Editing an antibody Fv against an IraD/Gp25-like protein

The starting design was an antibody Fv with no well-defined placement on its target, an IraD/Gp25-like domain-containing protein from Lachnospiraceae. All structures and binding outcomes here were computed, with no experimental measurements behind them.

Target sequence: MAVVFVGFDYMNEEIVAEIKRNVTALLETPEGSCPGDRAYGISFDFVDMPINVAKNLAALSVIDKLEVYEPRVELKEITTETDLESGHLKNIYLIGPNKDYEETEADEE

Starting design: VH: EVQLVESGGGVVQPGRSLRLSCAASGFTIGLDKMHWVRQAPGKGPEWVAVIHRLLGGTHSADSVKGRFTISRDNSFNTLYLQMNSLGPEDTAVYYCAREQPSIEGNKVTPSEIFWGQGTLVTVSS VL: QSVLTQPPSVSGAPGQRVTISCTGSSSNIRGGKSVHWYQQLPGRAPKLLIFDNNKRASGVPDRFSGSKSGTSASLAITGLQTEDEAYYYCQSKSSRGRGMVFGGGTKVTVL

Structure prediction before any mutation:
């Protein structure tokens, strides 16, 4: 898979790097493989399904996990392309800032 | 036609356990994000728990954490809520709910939520 | 803490316009959190009316509309009808998107 980060130019460079690390770790970890949190990571059970079904399930899985594990971002778009070198399909995830997130979310004032 | 039918509610004594079921039809339950939401008499709804699609990571509200467990059985297209150590504060109508975001072409659109009709749980001595 | 505050009741005569406010803390609705609205008739499950601030759910009449500004969201009912007498709830995502937060509800009374 591939991830594209867009629209973070306004944010602190170190925070953006943290976000990118957190998103990459989440999306590369198989769900159920983290001993301290079995919900962490992404399910890969849909890889044998028809192409358009697998694309939509992949997108929905990413949406769900970002809401929980890195709420500062959201999935904006998903594109499925053929990797010309391997001949396999790959998903390209366009990830941007979450419109529903505020930096002081824990601050009630 | 999408339908969610909750069952397993009833009157129970404090400290007892109860298991709620939500039978789904018209869609595949393991492919959607599913919730339990409860509503005490005369109050607004309160979110209880969620199970994510596919492998089914779960989260629950602090008010029920450790006592309630959400699960599903994809073979029977059924969502469950196991409720242990029930107290009077758990008296409510319990709804299952389906959260279904849309993907149109390549764009992701906001989720819609579909509710079942609910099952009443009363905890009284 | 995420709290959505609604007035406990509003009323109007048939044909009038009523509005229901949903006010979050400065960290709830401000900055773009989506707000959803539900109608609940007595003895029935909540029914989605408005999602993502201003989008009507399928089958919902256009006399129902939603809006959002600052830390507040609003549901408007124009051309009020007797069948609109119900409880109305706003809802947003909890902090960090782990759950849902609902308002306490507003009873709409048709005079």
């Amino acid at each position: 898979m591939a991830v594209v980060f867009v629209g973070f130019d306004y944010m602190n460079e170190e925070i953006v790097a943290e976000i990118k690390r957190n998103v990459t770790a989440l999306l590369e970890t198989p769900e159920g493989s983290c001993p301290g949190d079995r919900a962490y990571g992404i399910s890969f059970d849909f890889v044998d399904m028809p192409i358009n079904v697998a694309k939509n399930l992949a997108a929905l899985s990413v949406i769900d996990k970002l809401e929980v594990y890195e709420p500062r971002v959201e999935l904006k778009e998903i594109t499925t392309e053929t990797d010309l070198e391997s001949g396999h399909l790959k998903n390209i995830y366009l990830i941007g800032p979450n419109k529903d997130y505020e930096e002081t979310e824990a601050d009630e004032e | 036609e999408v339908q969610l039918v909750e069952s397993g509610g009833g009157v129970v004594q404090p400290g007892r356990s109860l298991r709620l079921s939500c039978a789904a039809s018209g869609f595949t339950i393991g492919l959607d994000k599913m919730h339990w939401v409860r509503q005490a008499p005369g109050k607004g709804p309160e979110w209880v728990a969620v199970i994510h699609r596919l492998l089914g990571g779960t989260h629950s509200a602090d008010s029920v954490k450790g006592r309630f467990t959400i699960s599903r059985d994809n073979s029977f297209n059924t969502l469950y809520l196991q409720m242990n150590s029930l107290g009077p504060e758990d008296t409510a109508v319990y709804y299952c709910a389906r959260e279904q975001p849309s993907i149109e072409g390549n764009k992701v659109t906001p989720s819609e939520i579909f509710w079942g009709q609910g099952t009443l749980v009363t905890v009284s001595s | 803490q995420s709290v959505l505050t609604q007035p406990p009741s509003v009323s109007g005569a048939p044909g009038q316009r009523v509005t229901i406010s949903c006010t979050g803390s400065s960290s709830n609705i401000r900055g773009g959190k989506s707000v959803h609205w539900y109608q609940q008739l007595p003895g029935r499950a909540p029914k989605l009316l408005i999602f993502d601030n201003n989008k009507r759910a399928s089958g919902v009449p256009d006399r129902f509309s939603g809006s959002k500004s600052g830390t507040s969201a609003s549901l408007a009912i124009t051309g009020l009808q007797t069948e609109d007498e119900a409880y109305y709830y706003c809802q947003s995502k909890s902090s960090r998107g782990r759950g849902m937060v609902f308002g306490g509800g507003t009873k709409v009374t048709v005079l």

Numbering runs sequentially along each chain, and binder residues are marked heavy or light. Each variant was built on and compared with the baseline, the best design up to that point.

1. With heavy leucine 55 to glycine, threonine 58 to glutamate and lysine 107 to serine, the binder was predicted to grip the target about the same. Neither version settled into a clear pose, so there were no contacts to compare. The baseline stayed.

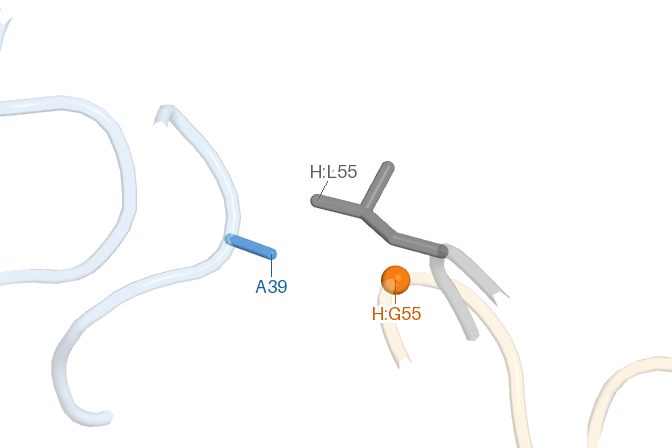
Heavy leucine 55 to glycine near target Ala39, with the old binder overlaid on the new pose (old side chain gray, new orange, target blue). These views use one predicted model apiece and draw its polar contacts as dashes; a bond that most other predictions lack is treated as absent in the text.

2. Changing heavy proline 110 to arginine, heavy isoleucine 113 to threonine and light serine 95 to arginine tightened the predicted hold. A defined pose appeared, with heavy Arg110 forming salt bridges to target Glu74 and Asp100, despite lying against the like-charged target Lys99. Light Arg95 paired with target Glu102, while heavy Thr113 made no lasting contact. Positive charge plausibly suited this acidic surface. All three edits entered the baseline.

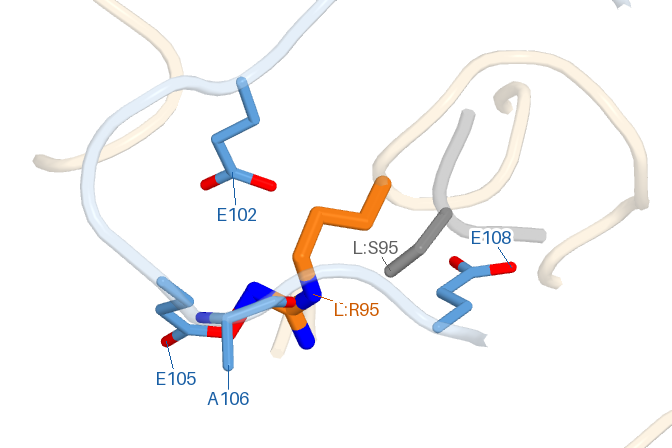
Light serine 95 to arginine, with target Glu102, Glu105, Ala106 and Glu108.

3. Heavy leucine 55 to valine, heavy asparagine 106 to glutamine and light lysine 33 to arginine decreased the predicted affinity. Heavy Leu55 had rested on target Ala39, heavy Asn106 had made a backbone hydrogen bond with target Ile78, and light Lys33 had paired with target Glu102. The variant had no reliable pose, suggesting that size or shape mattered somewhere despite the conserved chemistry.

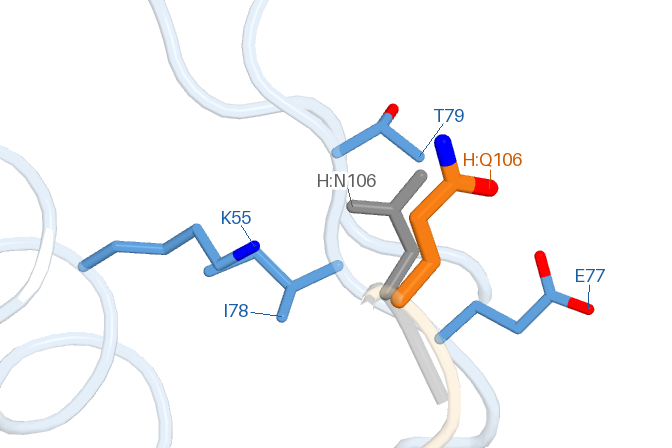
Heavy asparagine 106 to glutamine, with target Lys55, Glu77, Ile78 and Thr79.

4. The variant with light arginine 30 to aspartate and lysine 93 to leucine fell far below the baseline in predicted binding. Light Lys93 had lain against target Asp100, whereas light Arg30 had no steady partner. Removing two positive charges and adding a negative one probably suited the acidic target poorly, and the pose became uncertain.

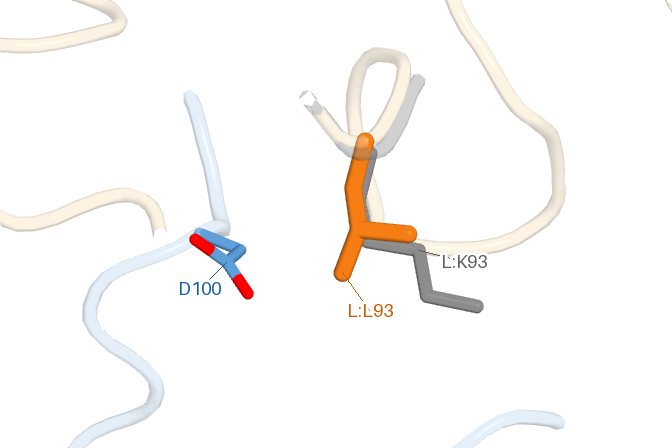
Light lysine 93 to leucine, with target Asp100.

5. With light lysine 33 to histidine and arginine 96 to tryptophan installed, the design was predicted to be an inferior binder. Their salt bridges, to target Glu102 and Asp107 respectively, disappeared and the pose shifted. Light His33 only grazed target Glu67, and light Trp96 lay against target Tyr69 and Pro71. The new aromatic packing apparently did not make up for what was lost.

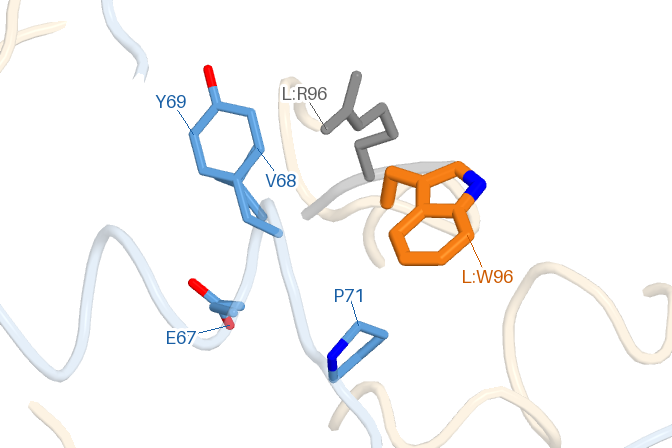
Light arginine 96 to tryptophan, with target Glu67, Val68, Tyr69 and Pro71, the old binder overlaid on the new pose.

6. After light asparagine 28 to glutamine and lysine 33 to glutamate, predicted binding suffered badly. Light Asn28 had no regular contact, but light Lys33 had sat against target Asp100 and Glu102. A glutamate there would be expected to repel both, which may explain why no clear pose remained.

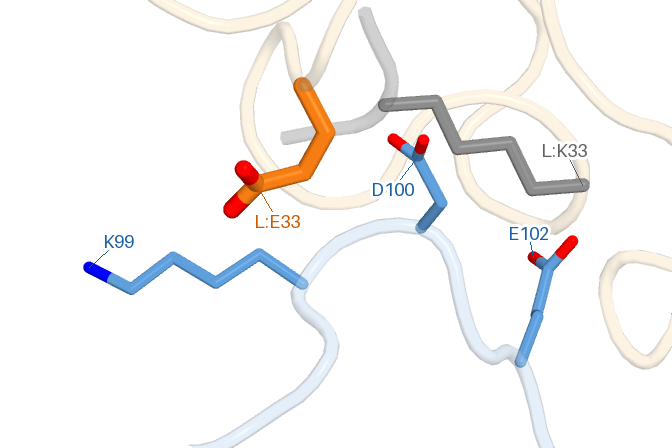
Light lysine 33 to glutamate, with target Lys99, Asp100 and Glu102.

7. With heavy arginine 53 to lysine, heavy arginine 110 to leucine and light aspartate 52 to glutamate, the modelled grip was far worse. Heavy Arg53 had held target Asp64 through a salt bridge and a backbone hydrogen bond, and light Asp52 had brushed target Lys99. Leucine could not replace the two salt bridges of heavy Arg110, making it a likely contributor to the loss of a defined pose.

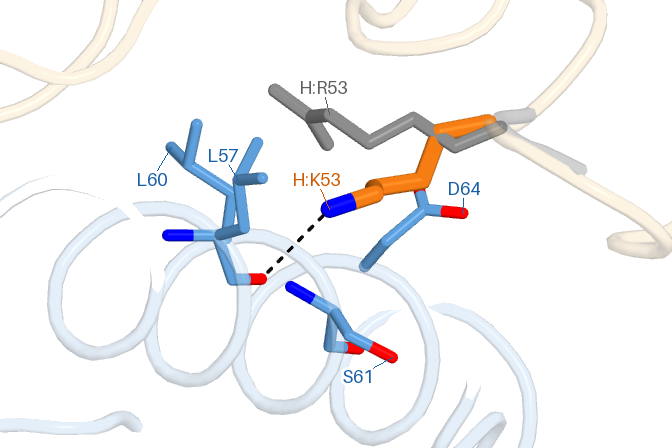
Heavy arginine 53 to lysine, with target Leu57, Leu60, Ser61 and Asp64.

8. Changing heavy histidine 52 to serine and serine 111 to glycine made the predicted hold tighter. Heavy His52 had packed against target Glu67 and Val68, while the serine merely skimmed target Asp64. Heavy 111 had no steady contact either way, and heavy Val108 traded target Ile63 for Glu77. Smaller residues may have let the loops settle, though the contacts gave no clear explanation. Both edits joined the baseline.

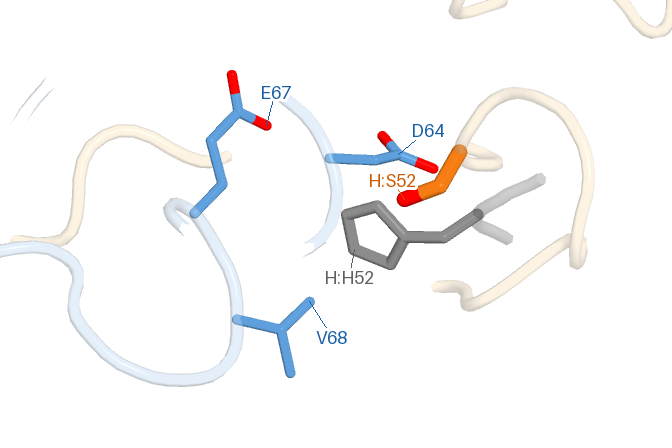
Heavy histidine 52 to serine, with target Asp64, Glu67 and Val68.

9. Heavy glycine 105 to asparagine and arginine 110 to proline lowered the computed affinity. Heavy 105 lost its backbone hydrogen bond to target Lys55. The restored proline only grazed target Lys99, giving up salt bridges to target Glu74 and Asp100 and a hydrogen bond to target Asn98. A new salt bridge from light Arg98 to target Glu108 apparently did not compensate.

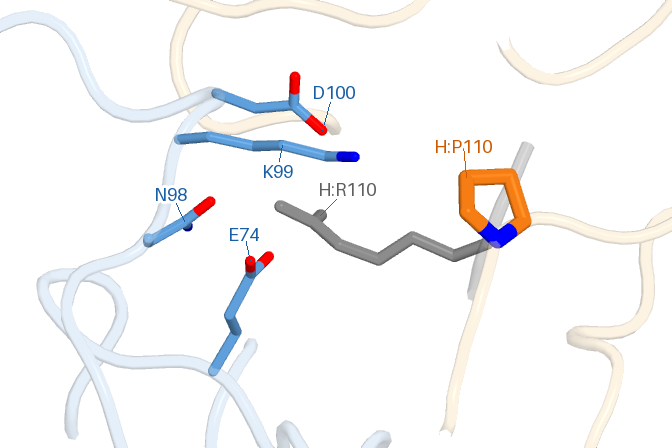
Heavy arginine 110 to proline, with target Glu74, Asn98, Lys99 and Asp100.

10. Combining heavy serine 52 to tyrosine, light lysine 33 to asparagine and light glycine 97 to tyrosine left predicted binding far short of the baseline. Light Lys33 had bonded backbone to backbone with target Lys99 and packed on Asp100. Heavy Ser52 and light Gly97 had just reached target Asp64 and Asp100, respectively. Crowding by the rings or the missing charge could explain why the pose dissolved.

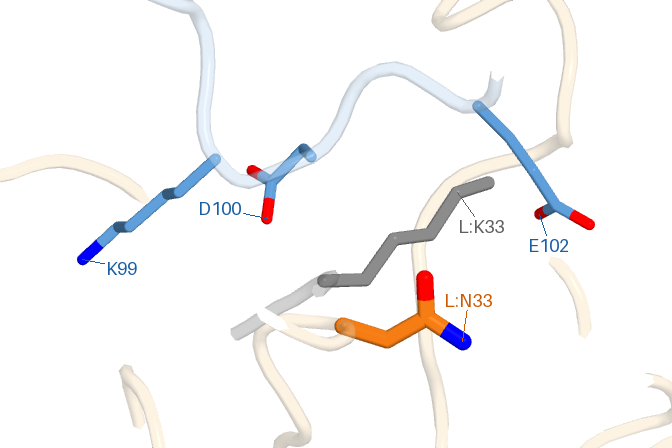
Light lysine 33 to asparagine, with target Lys99, Asp100 and Glu102.

11. With light glycine 32 to methionine and glycine 97 to phenylalanine in place, the model gave a much poorer binder. The glycines had lightly touched target Lys99 and Asp100, respectively, and the variant found no dependable pose. These loops may have needed glycine's small size or backbone freedom.

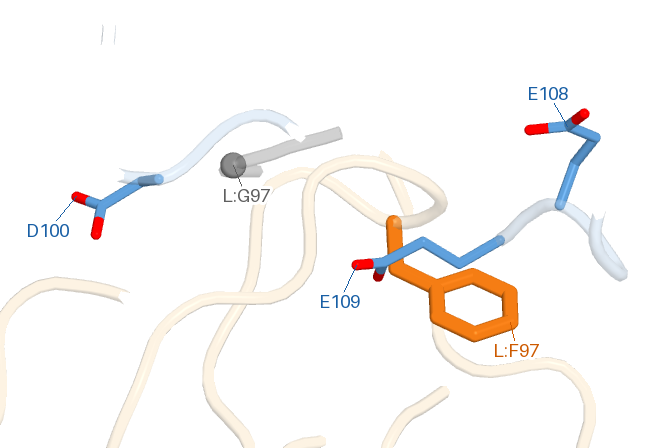
Light glycine 97 to phenylalanine, with target Asp100, Glu108 and Glu109, the variant overlaid on the earlier pose.

12. On heavy lysine 33 to proline and light glycine 99 to proline, predicted binding dropped sharply. Heavy Lys33 had formed a salt bridge with target Glu67, while light Gly99 had no consistent contact. Proline could not supply that charge and may have distorted either loop, and the placement became unclear.

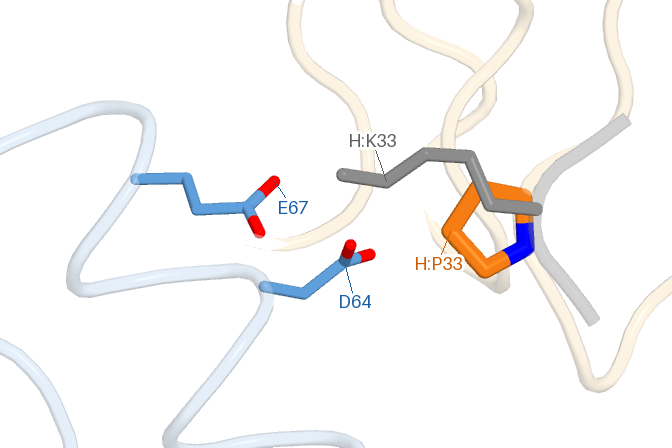
Heavy lysine 33 to proline, with target Asp64 and Glu67, the variant overlaid on the earlier pose.

13. With heavy isoleucine 103 to valine and lysine 107 to histidine, the binder was predicted to grip less well. Heavy Ile103 had packed on target Asn56, but the shorter valine only brushed it and nearby residues. Heavy His107 kept the packing on target Glu77 and added a hydrogen bond, while heavy Arg110 lost its bond to target Asn98. Looser packing or reduced positive charge may have outweighed the new bond.

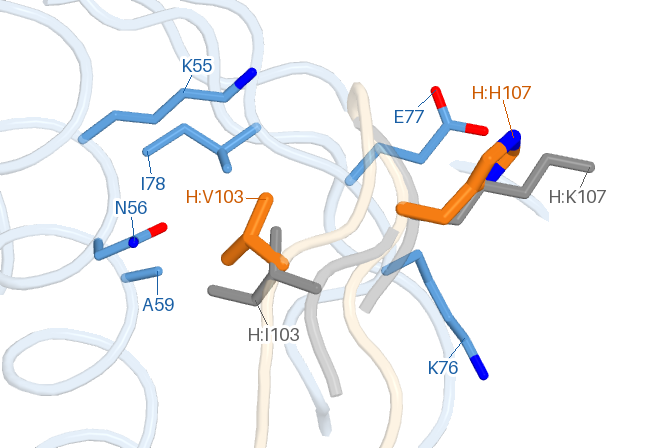
Heavy isoleucine 103 to valine and lysine 107 to histidine, with target Lys55, Asn56, Ala59 and Glu77.

14. Changing heavy valine 108 to threonine and light asparagine 53 to proline greatly loosened the predicted hold. Heavy Val108 had lain along the target strand from Leu75 to Glu77, bonding to the Lys76 backbone. Light Asn53 had no stable contact. Either a hydroxyl in that packed site or a proline-strained light loop could account for the lack of a clear pose.

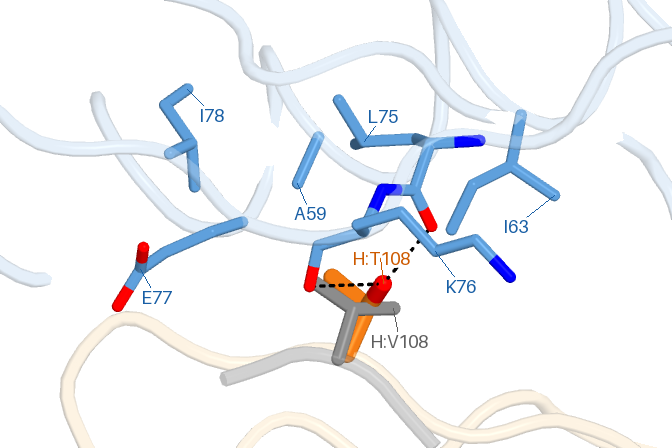
Heavy valine 108 to threonine, with target Ile63, Leu75, Lys76 and Glu77.

15. Heavy asparagine 106 to aspartate and light glycine 97 to asparagine cut the predicted affinity steeply. Heavy Asn106 had hydrogen-bonded to target Lys55 and the Ile78 backbone, and light Gly97 had skimmed target Asp100. No firm pose survived. Aspartate might have been disfavored near target Glu77, although this was also another variant that replaced light Gly97.

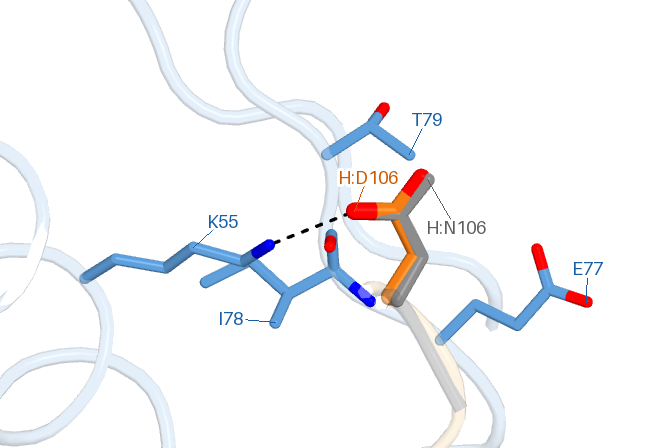
Heavy asparagine 106 to aspartate, with target Lys55, Glu77, Ile78 and Thr79.

16. The variant with heavy isoleucine 29 to leucine and proline 101 to valine outperformed the baseline in predicted binding. Heavy 29 made no steady contact in either form. Heavy Pro101 had packed on target Leu60 and Ile63; valine kept Ile63, and heavy Leu54 picked up Leu60. Heavy Arg53 gained a salt bridge to target Glu67 and heavy Asn106 a hydrogen bond to target Thr79, though heavy Arg110 lost its bond to target Asn98. The gain may have come from this resettling, and both edits were kept.

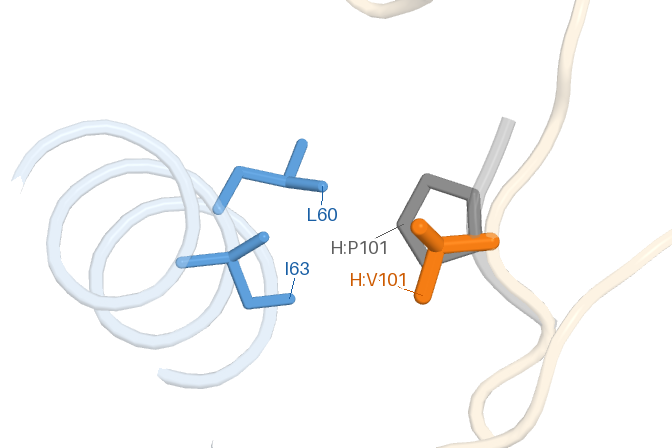
Heavy proline 101 to valine, with target Leu60 and Ile63.

17. With heavy valine 101 to asparagine and light lysine 33 to arginine installed, the binder was predicted to be far inferior. Heavy Asn101 still met target Ile63, but put a polar group against a hydrophobic one. Light Arg33 paired with target Glu105 instead of Glu102. The pose shifted, taking heavy Arg53 off target Glu67 and heavy Leu54 off target Leu60 and Ser61. New packing elsewhere apparently could not offset this.

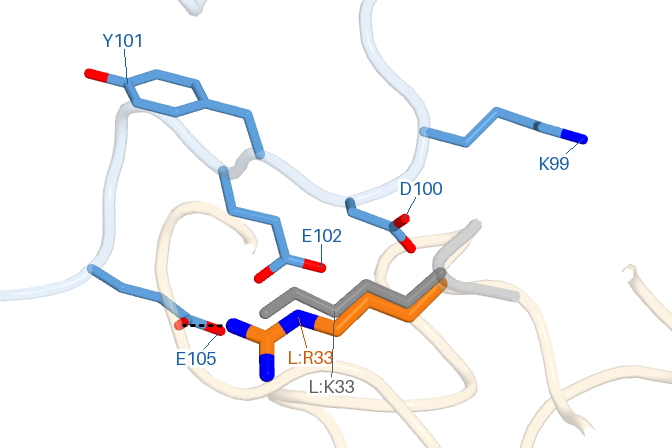
Light lysine 33 to arginine, with target Lys99, Asp100, Glu102 and Glu105.

The best design was variant 16, carrying the edits from variants 2, 8 and 16. Its predicted binding was far better than the start's, with moderate confidence in the modelled interface.

Final design: VH: EVQLVESGGGVVQPGRSLRLSCAASGFTLGLDKMHWVRQAPGKGPEWVAVISRLLGGTHSADSVKGRFTISRDNSFNTLYLQMNSLGPEDTAVYYCAREQVSIEGNKVTRGETFWGQGTLVTVSS VL: QSVLTQPPSVSGAPGQRVTISCTGSSSNIRGGKSVHWYQQLPGRAPKLLIFDNNKRASGVPDRFSGSKSGTSASLAITGLQTEDEAYYYCQSKSRRGRGMVFGGGTKVTVL

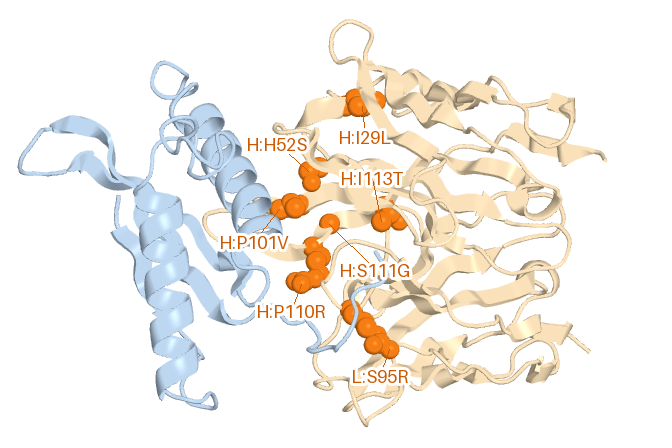
The final complex, target pale blue and binder pale orange, with side chains that differ from the start as orange spheres.

Since edits always came in groups, the preferences at single positions remain inferences. The predictions favored positive side chains facing the target's acids: heavy Arg110 at Glu74 and Asp100, heavy Lys33 and Arg53 at Glu67, and light Lys33 and Lys93 along the Asp100 to Glu102 loop. Light Asp52 supplied the opposite charge for target Lys99.

On the target helix, they favored aliphatic side chains, with heavy Leu54 on Leu60, heavy Val101 on Ile63 and heavy Ile103 on Asn56. Along the target strand, heavy Asn106 and Val108 provided close packing and backbone hydrogen bonds to Ile78 and Lys76.

The predictions argued against removing or reversing those positive charges, putting polar residues at heavy 101 or 108, enlarging light Gly97, or adding prolines to the loops. Every variant that replaced light Lys33 was predicted to bind worse, even when the replacement was arginine.